Student: The target is an Immunity protein 30 domain-containing protein from Bacillota: MIMSNFYELSEEEKQIIEDTKGKVAEITSEIFMLLNKQFDDTTELERQILATFCFGIINGIVFERDIPPLQAHSITHSLLVARFNYSEDQAEDFTQELINSTDEEYHPVMFSIIRRGIDGYRQYLNDDKAQLRVNIIEVLDIINSESD

The starting minibinder is: EDLEELYKNLLRWYLSLIRIIFNGDDNEDWREILKEFIKVVKNDDVSKEDLIEAMERFIEEVGKINFSSDEEKRAIKRLVKFLEAFIEYLRRQ

In silico complex, binder last:
């Protein structure tokens, strides 16, 4: 991990962060394609769940790329604004909620979805689109499990 | 003061991420060391001096562990570097 929040980032570190934002956006687009859905076809709850899954992907990629927590926060906020149509303030609030949810005791359901997203990043890297699609569908089915 | 809380929030997140990623590595003394350290970091009543001491003890304790996987070794090395930087920050306050 590169400790950047207490000191300036190098140009190489800045480039890795921008590349990571791009990669996260690519994976997000792939998720919508695997579901055969446009953003406008999703409900607010589905968007929230998919954003949580994508936060799990961000945790996987920032760990792999040694990206420090402050920059990982920035990447998460950027995704929520750019891809999930959050206002800046909504993104700030939800980013903190997502971070809190990495503690299972805080929010067991969101924690589970975050873990699934970490697995999803590995599935994406392995080009296992079938398993990634199954993983995402199972996450969305968490909504339906409450309806019995 | 607000910056200290930011660093604690990020530390909690990073520790949680390590715990999540290495959860299937059932083991061992370091998992218990990590669990106890997380309790201290989550405790809002801990003084700055006690937090520094806890971080120093954690660095010492994980330094005694012979980790079996290269991924764990890298993760712990990164965490130790973060802790050293945070200790330095807190001492300058």
């Amino acid at each position: 991990m590169i400790m950047s929040n207490f000191y300036e980032l190098s140009e190489e570190e800045k480039q890795i962060i921008e590349d990571t934002k791009g990669k996260v956006a690519e994976i997000t687009s792939e998720i919508f394609m695997l579901l055969n859905k446009q953003f406008d076809d999703t409900t607010e709850l589905e968007r929230q769940i998919l954003a949580t899954f994508c936060f799990g992907i961000i945790n996987g990629i920032v760990f792999e790329r040694d990206i420090p927590p402050l920059q990982a926060h920035s990447i998460t906020h950027s995704l929520l604004v750019a891809r999930f149509n959050y206002s800046e303030d909504q993104a700030e609030d939800f980013t903190q909620e997502l971070i809190n949810s990495t503690d299972e005791e805080y929010h067991p359901v969101m924690f589970s979805i975050i873990r699934r997203g970490i697995d999803g990043y590995r599935q994406y890297l392995n080009d296992d689109k079938a398993q990634l699609r199954v993983n995402i569908i199972e996450v969305l089915d968490i909504i339906n499990s409450e309806s019995d | 003061e607000d910056l200290e809380e930011l660093y604690k929030n990020l530390l909690r997140w990073y520790l949680s991420l390590i715990r999540i990623i290495f959860n299937g590595d059932d083991n061992e003394d370091w998992r218990e060391i990590l669990k106890e350290f997380i309790k201290v970091v989550k405790n809002d009543d801990v003084s700055k001096e006690d937090l520094i001491e806890a971080m120093e003890r954690f660095i010492e304790e994980v330094g005694k562990i012979n980790f079996s996987s290269d991924e764990e070794k890298r993760a712990i090395k990164r965490l130790v570097k973060f802790l050293e930087a945070f200790i330095e920050y807190l001492r300058r306050q």

Where do they meet?

Tutor: The binder's helix 1 lies across a mostly helical site. Its Trp13 nestles among target Phe55, Ala72, His73 and Ile99 and hydrogen-bonds to Asn59, while helix 4 reaches target Phe63 and Asp66. All structures and outcomes here are computed rather than measured, so real binding may differ.

Student: So if I introduce Y7F and R78M, does binding go down?

Tutor: No, it is predicted to hold steady. Binder Phe7 keeps target Phe6 and adds target Tyr7. Met78 trades arginine's salt bridge to target Asp66 and hydrogen bond to the Phe63 backbone for packing against Asp66 and Ile67. Gains and losses may cancel, and neither mutation is kept.

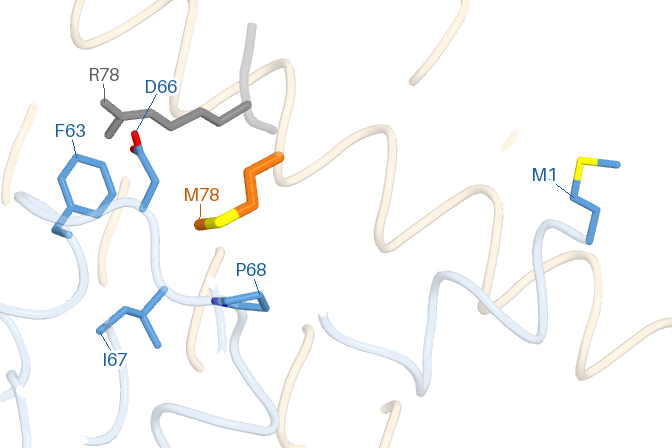
R78M near target Phe63, Asp66 and Ile67, with the old side chain gray, the new one orange and target residues blue. The close-ups each come from a single predicted structure, whose polar contacts are dashed; a bond that most other predictions lack is treated as absent in the text.

Student: Does L17I improve binding, or is it a liability?

Tutor: It improves predicted binding. This helix 1 position still touches target Asn59 but exchanges Phe63 for Thr102. Isoleucine branches closer to the backbone, which may fit this space better. L17I enters the parent sequence.

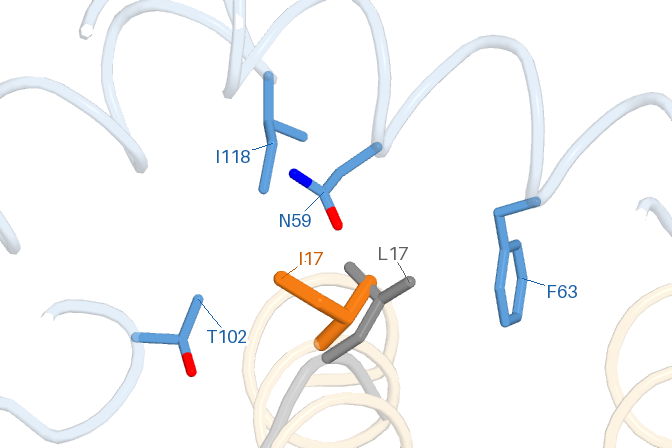
L17I with target Asn59, Phe63 and Thr102.

Student: Would you expect W13Q with I21M to destabilise the complex?

Tutor: Yes, the complex is likely destabilised. Of tryptophan's target partners, Gln13 retains only Ile99. Binder Asn9 also loses target Gln96, and Leu10 loses target Pro69. Met21 adds target Ile118 to its Phe63 contact, so the emptied pocket seems the likelier cause. Both mutations are dropped.

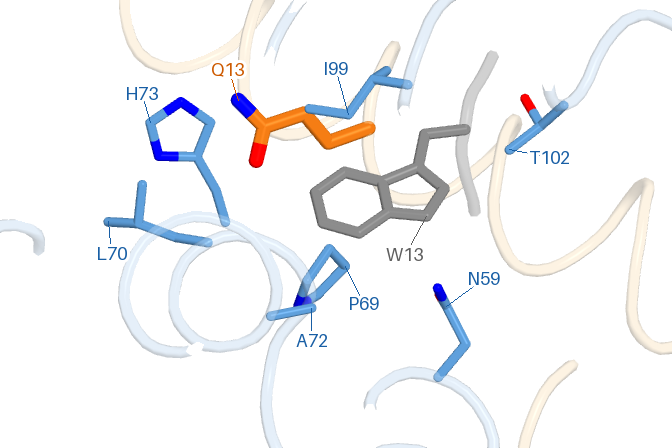
W13Q amid target Asn59, His73 and Ile99.

Student: Would the I20F, K81N variant bind less well than the parent sequence?

Tutor: Yes, less well, by prediction. Phe20 keeps target Phe111 and Arg115 and adds Ile118, but binder Ile17 shifts from target Thr102 to Phe63, perhaps because the ring disturbs nearby packing. Asn81, on helix 4, loses only a glancing touch on target Tyr7. The parent sequence stays.

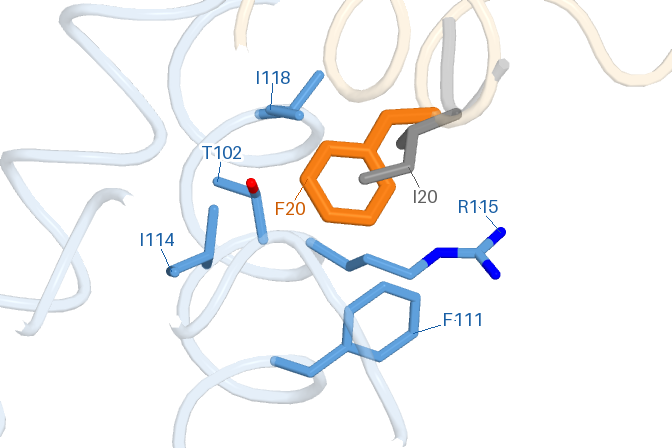
I20F beside target Phe111, Arg115 and Ile118.

Student: What would you expect W13K with I20L to do to binding strength, if anything?

Tutor: Probably weaken it greatly. The prediction cannot place this binder reliably, so there are no new contacts to interpret. Putting a charged lysine into tryptophan's largely hydrophobic pocket is a plausible cause, though Leu20 may contribute. Neither is kept.

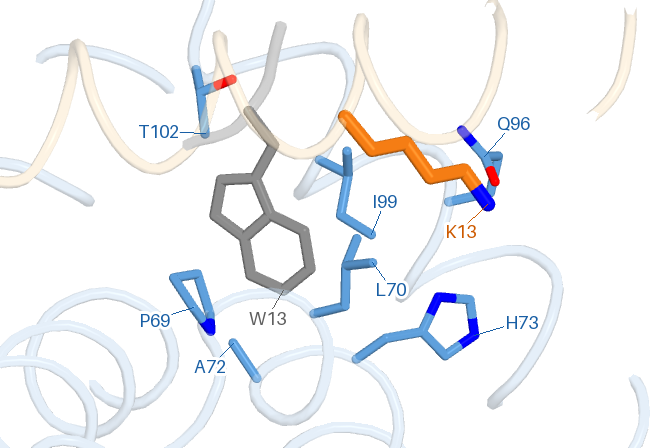
W13K with target Ala72, His73 and Ile99.

Student: If I introduce S16N and R78Q, does binding go down?

Tutor: No, predicted binding goes up sharply. Where Ser16 only rests against target Thr102, the longer Asn16 also hydrogen-bonds to it, while binder Trp13 lets go of that threonine. Arg78 by now only grazes target Asp66, as does Gln78. The new hydrogen bond could explain the gain, but neither mutation is tested alone. Both join the parent sequence.

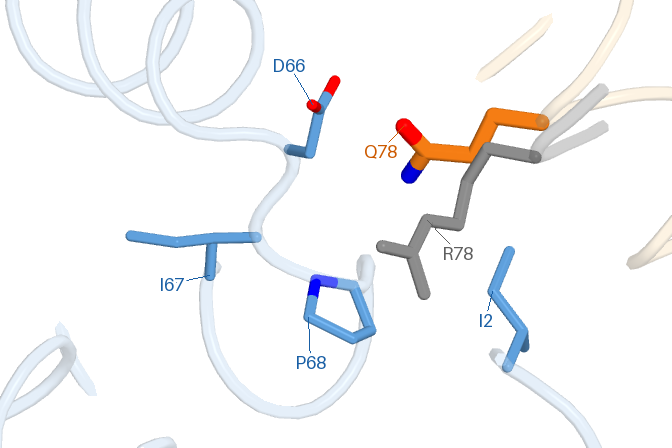
R78Q near target Asp66, Ile67 and Pro68.

Student: Does L6F with L10G improve binding, or is it a liability?

Tutor: It's a predicted liability. Binder Leu10 covers target Phe6, Pro69 and Leu70, whereas glycine hardly reaches Pro69 and may also loosen helix 1. The binder's new Phe6 meets target Leu70, apparently without compensating. The pair is discarded.

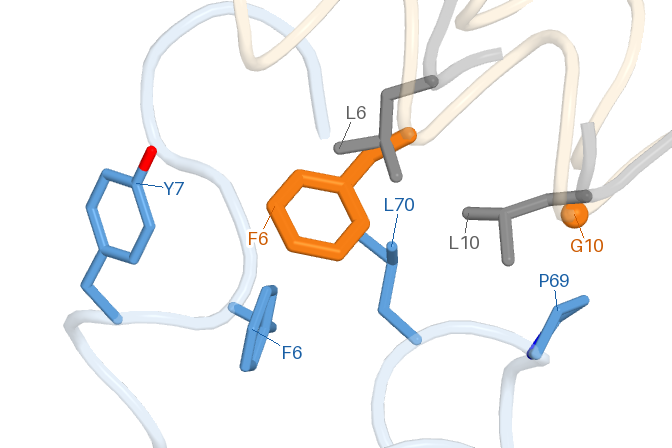
L10G and L6F with target Phe6, Pro69 and Leu70.

Student: Would you expect I21M with A85E to destabilise the complex?

Tutor: No, the complex is likely stabilised. Met21 lies against target Phe63, as isoleucine does. On helix 4, position 85 swaps a faint contact with target Met3 for faint ones with Asn5 and Phe6. These contacts don't explain the gain, but both mutations carry forward.

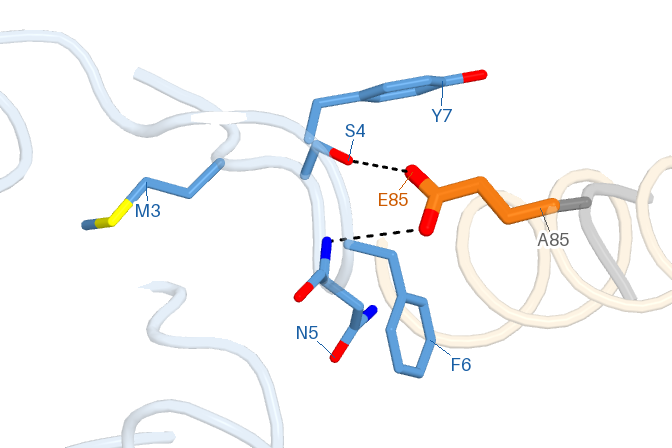
A85E beside target Met3, Asn5 and Phe6.

Student: Would the N9S variant bind less well than the parent sequence?

Tutor: Yes, it is expected to. Both side chains hydrogen-bond from helix 1 to target Gln96, and binder Leu3 and Gln78 even gain contacts with target Met3 and the Ile67 backbone, respectively. The contacts leave the drop unexplained. Asn9 stays.

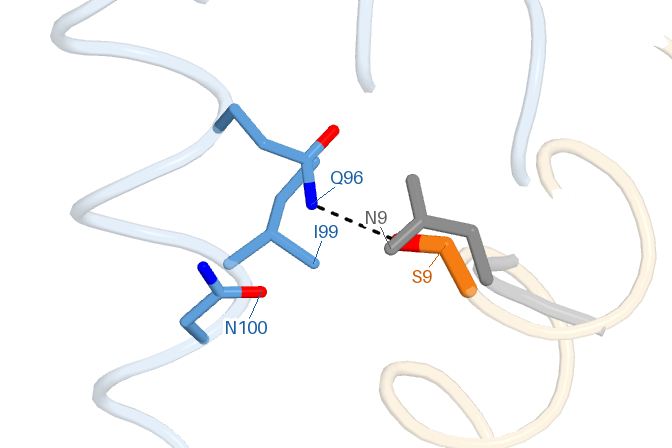
N9S with target Gln96, Ile99 and Asn100.

Student: What should E71D with A75L do to binding strength?

Tutor: Probably weaken it, the predictions say. Binder Glu71, on helix 4, forms a salt bridge with target Arg122 that aspartate loses, presumably by being shorter. Leu75 touches target Phe63 just as alanine does, though its bulk could also matter. Neither is adopted.

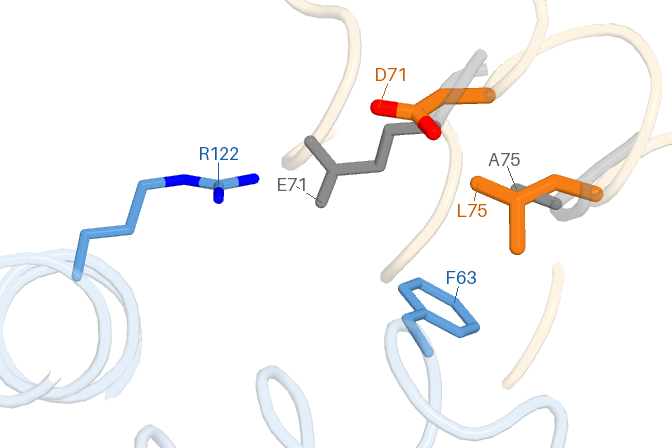
A75L and E71D with target Phe63 and Arg122.

Student: So if I introduce E85I, does binding go down?

Tutor: Yes, modelled binding drops. Glu85 brushes target Asn5 and Phe6, while isoleucine finds no lasting partner. Target Phe63 also gains binder Phe22 and loses Ile17. A polar side chain may suit this edge better than a large hydrophobic one, and Glu85 remains.

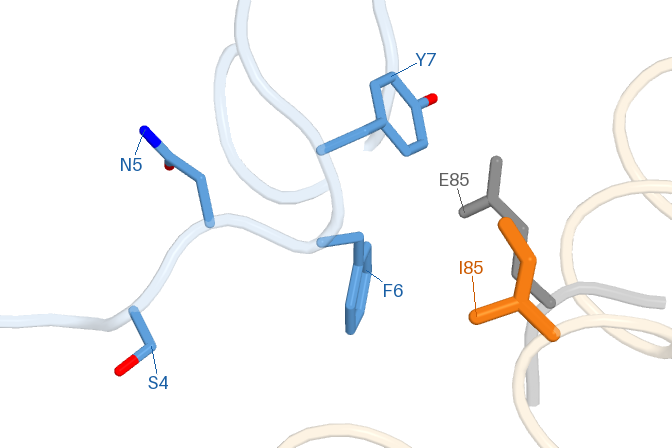
E85I near target Ser4, Asn5 and Phe6.

Student: Does I20L with K81R improve binding, or is it a liability?

Tutor: It's a liability in the prediction. Leu20 retains target Phe111 and Arg115, Arg81 newly reaches target Ile2, and binder Phe22 picks up target Phe63. Those contacts reveal no cause, although isoleucine's shape may matter at position 20. The parent sequence is unchanged.

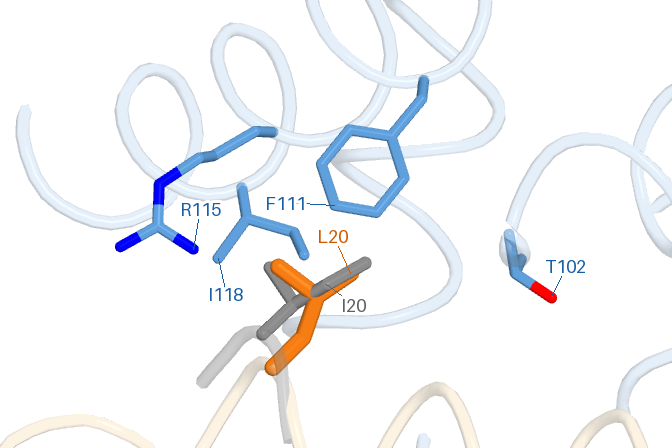
I20L beside target Phe111, Arg115 and Ile118.

Student: Would you expect E1Q with Y14Q to destabilise the complex?

Tutor: No, it is likely stabilised. Binder position 1, in a loop, has no steady partner either way. Gln14 keeps tyrosine's contact with target Pro69 but releases Phe63, as do binder Ile17 and Ile18, and Trp13 loses its packing against target Asn59. Binder Arg74 and Gln78 now meet Phe63, with Gln78 hydrogen-bonding to its backbone. Removing the tyrosine ring may let helix 4 settle there. Both mutations are kept.

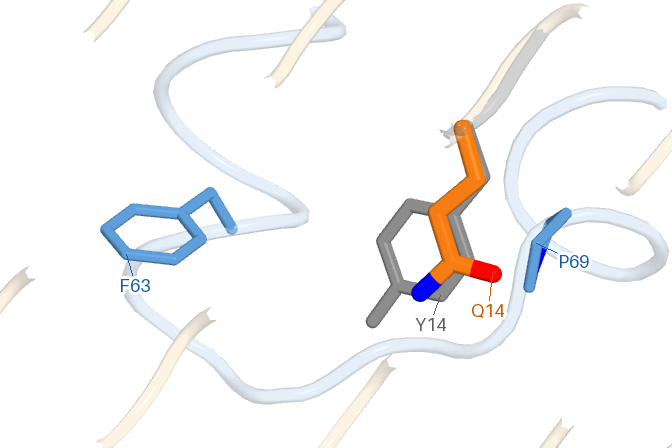
Y14Q with target Phe63 and Pro69.

Student: Would the N9S, Y89F variant bind less well than this parent sequence?

Tutor: Yes, less well, as modelled. Ser9 still hydrogen-bonds to target Gln96, and binder position 89 stays clear of the target. Trp13 gains packing with target Asn59 and Thr102, and Phe22 with target Phe63, but Arg74's contact and Gln78's hydrogen bond with Phe63 disappear. Neither mutation carries forward.

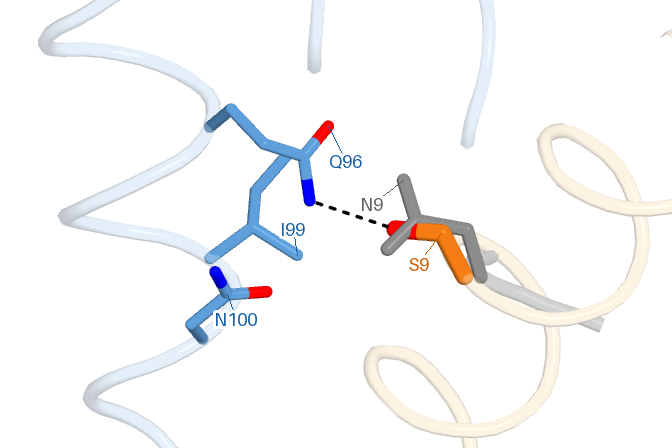
N9S near target Gln96, Ile99 and Asn100.

Student: And what would you expect N9S alone to do here, if anything?

Tutor: Probably weaken binding, so the predicted drop doesn't require Y89F. The bond to target Gln96 persists and the same gains appear, but binder Arg74 and Gln78 both lose target Phe63. That loss isn't seen in the earliest Ser9 variant, so it offers no general explanation. Asn9 is retained.

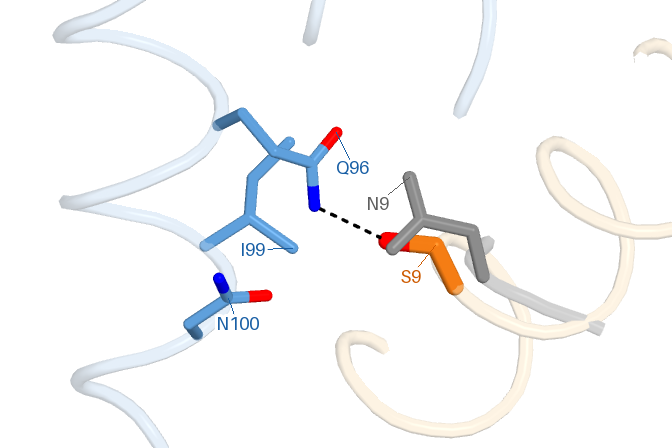
N9S alongside target Gln96, Ile99 and Asn100.

Student: Which design comes out best overall?

Tutor: The one carrying E1Q, Y14Q, S16N, L17I, I21M, R78Q and A85E: QDLEELYKNLLRWQLNIIRIMFNGDDNEDWREILKEFIKVVKNDDVSKEDLIEAMERFIEEVGKINFSSDEEKRAIKQLVKFLEEFIEYLRRQ

It is predicted to bind far better than the start, and its interface is modelled with confidence.

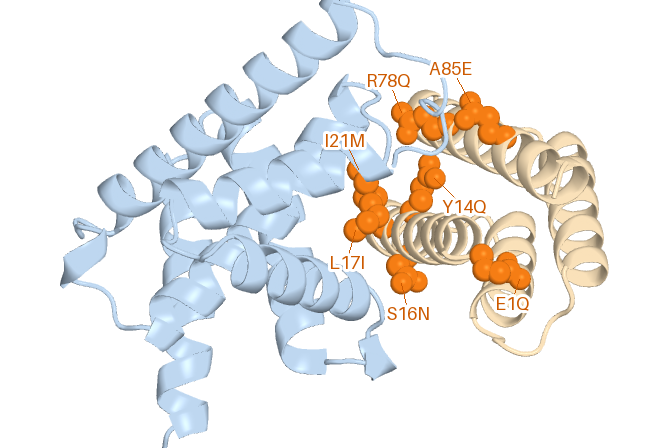
The whole final complex, with the target pale blue, the binder pale orange and side chains that differ from the start as orange spheres.

Student: What does this target want from a binder?

Tutor: The predictions favor a hydrophobic face on helix 1. Trp13 fills the pocket by target Phe55, His73 and Ile99, and Leu10 covers target Pro69 and Leu70. Ile17 meets target Asn59 and Thr102, Ile20 meets target Phe111 and Arg115, and Met21 meets target Phe63 and Ile118.

Around that face they favor polar side chains with enough reach: Asn9 and Asn16 to hydrogen-bond with target Gln96 and Thr102, Gln14 beside target Pro69, Arg74 and Gln78 at target Phe63 and Asp66, and Glu85 at the rim.

They disfavor serine at binder position 9 and isoleucine at 85. Less certainly, since the mutations come in pairs, they argue against replacing Trp13 or Ile20, putting glycine at 10, or shortening Glu71 while enlarging Ala75. Extra contacts alone do not reliably improve predicted binding.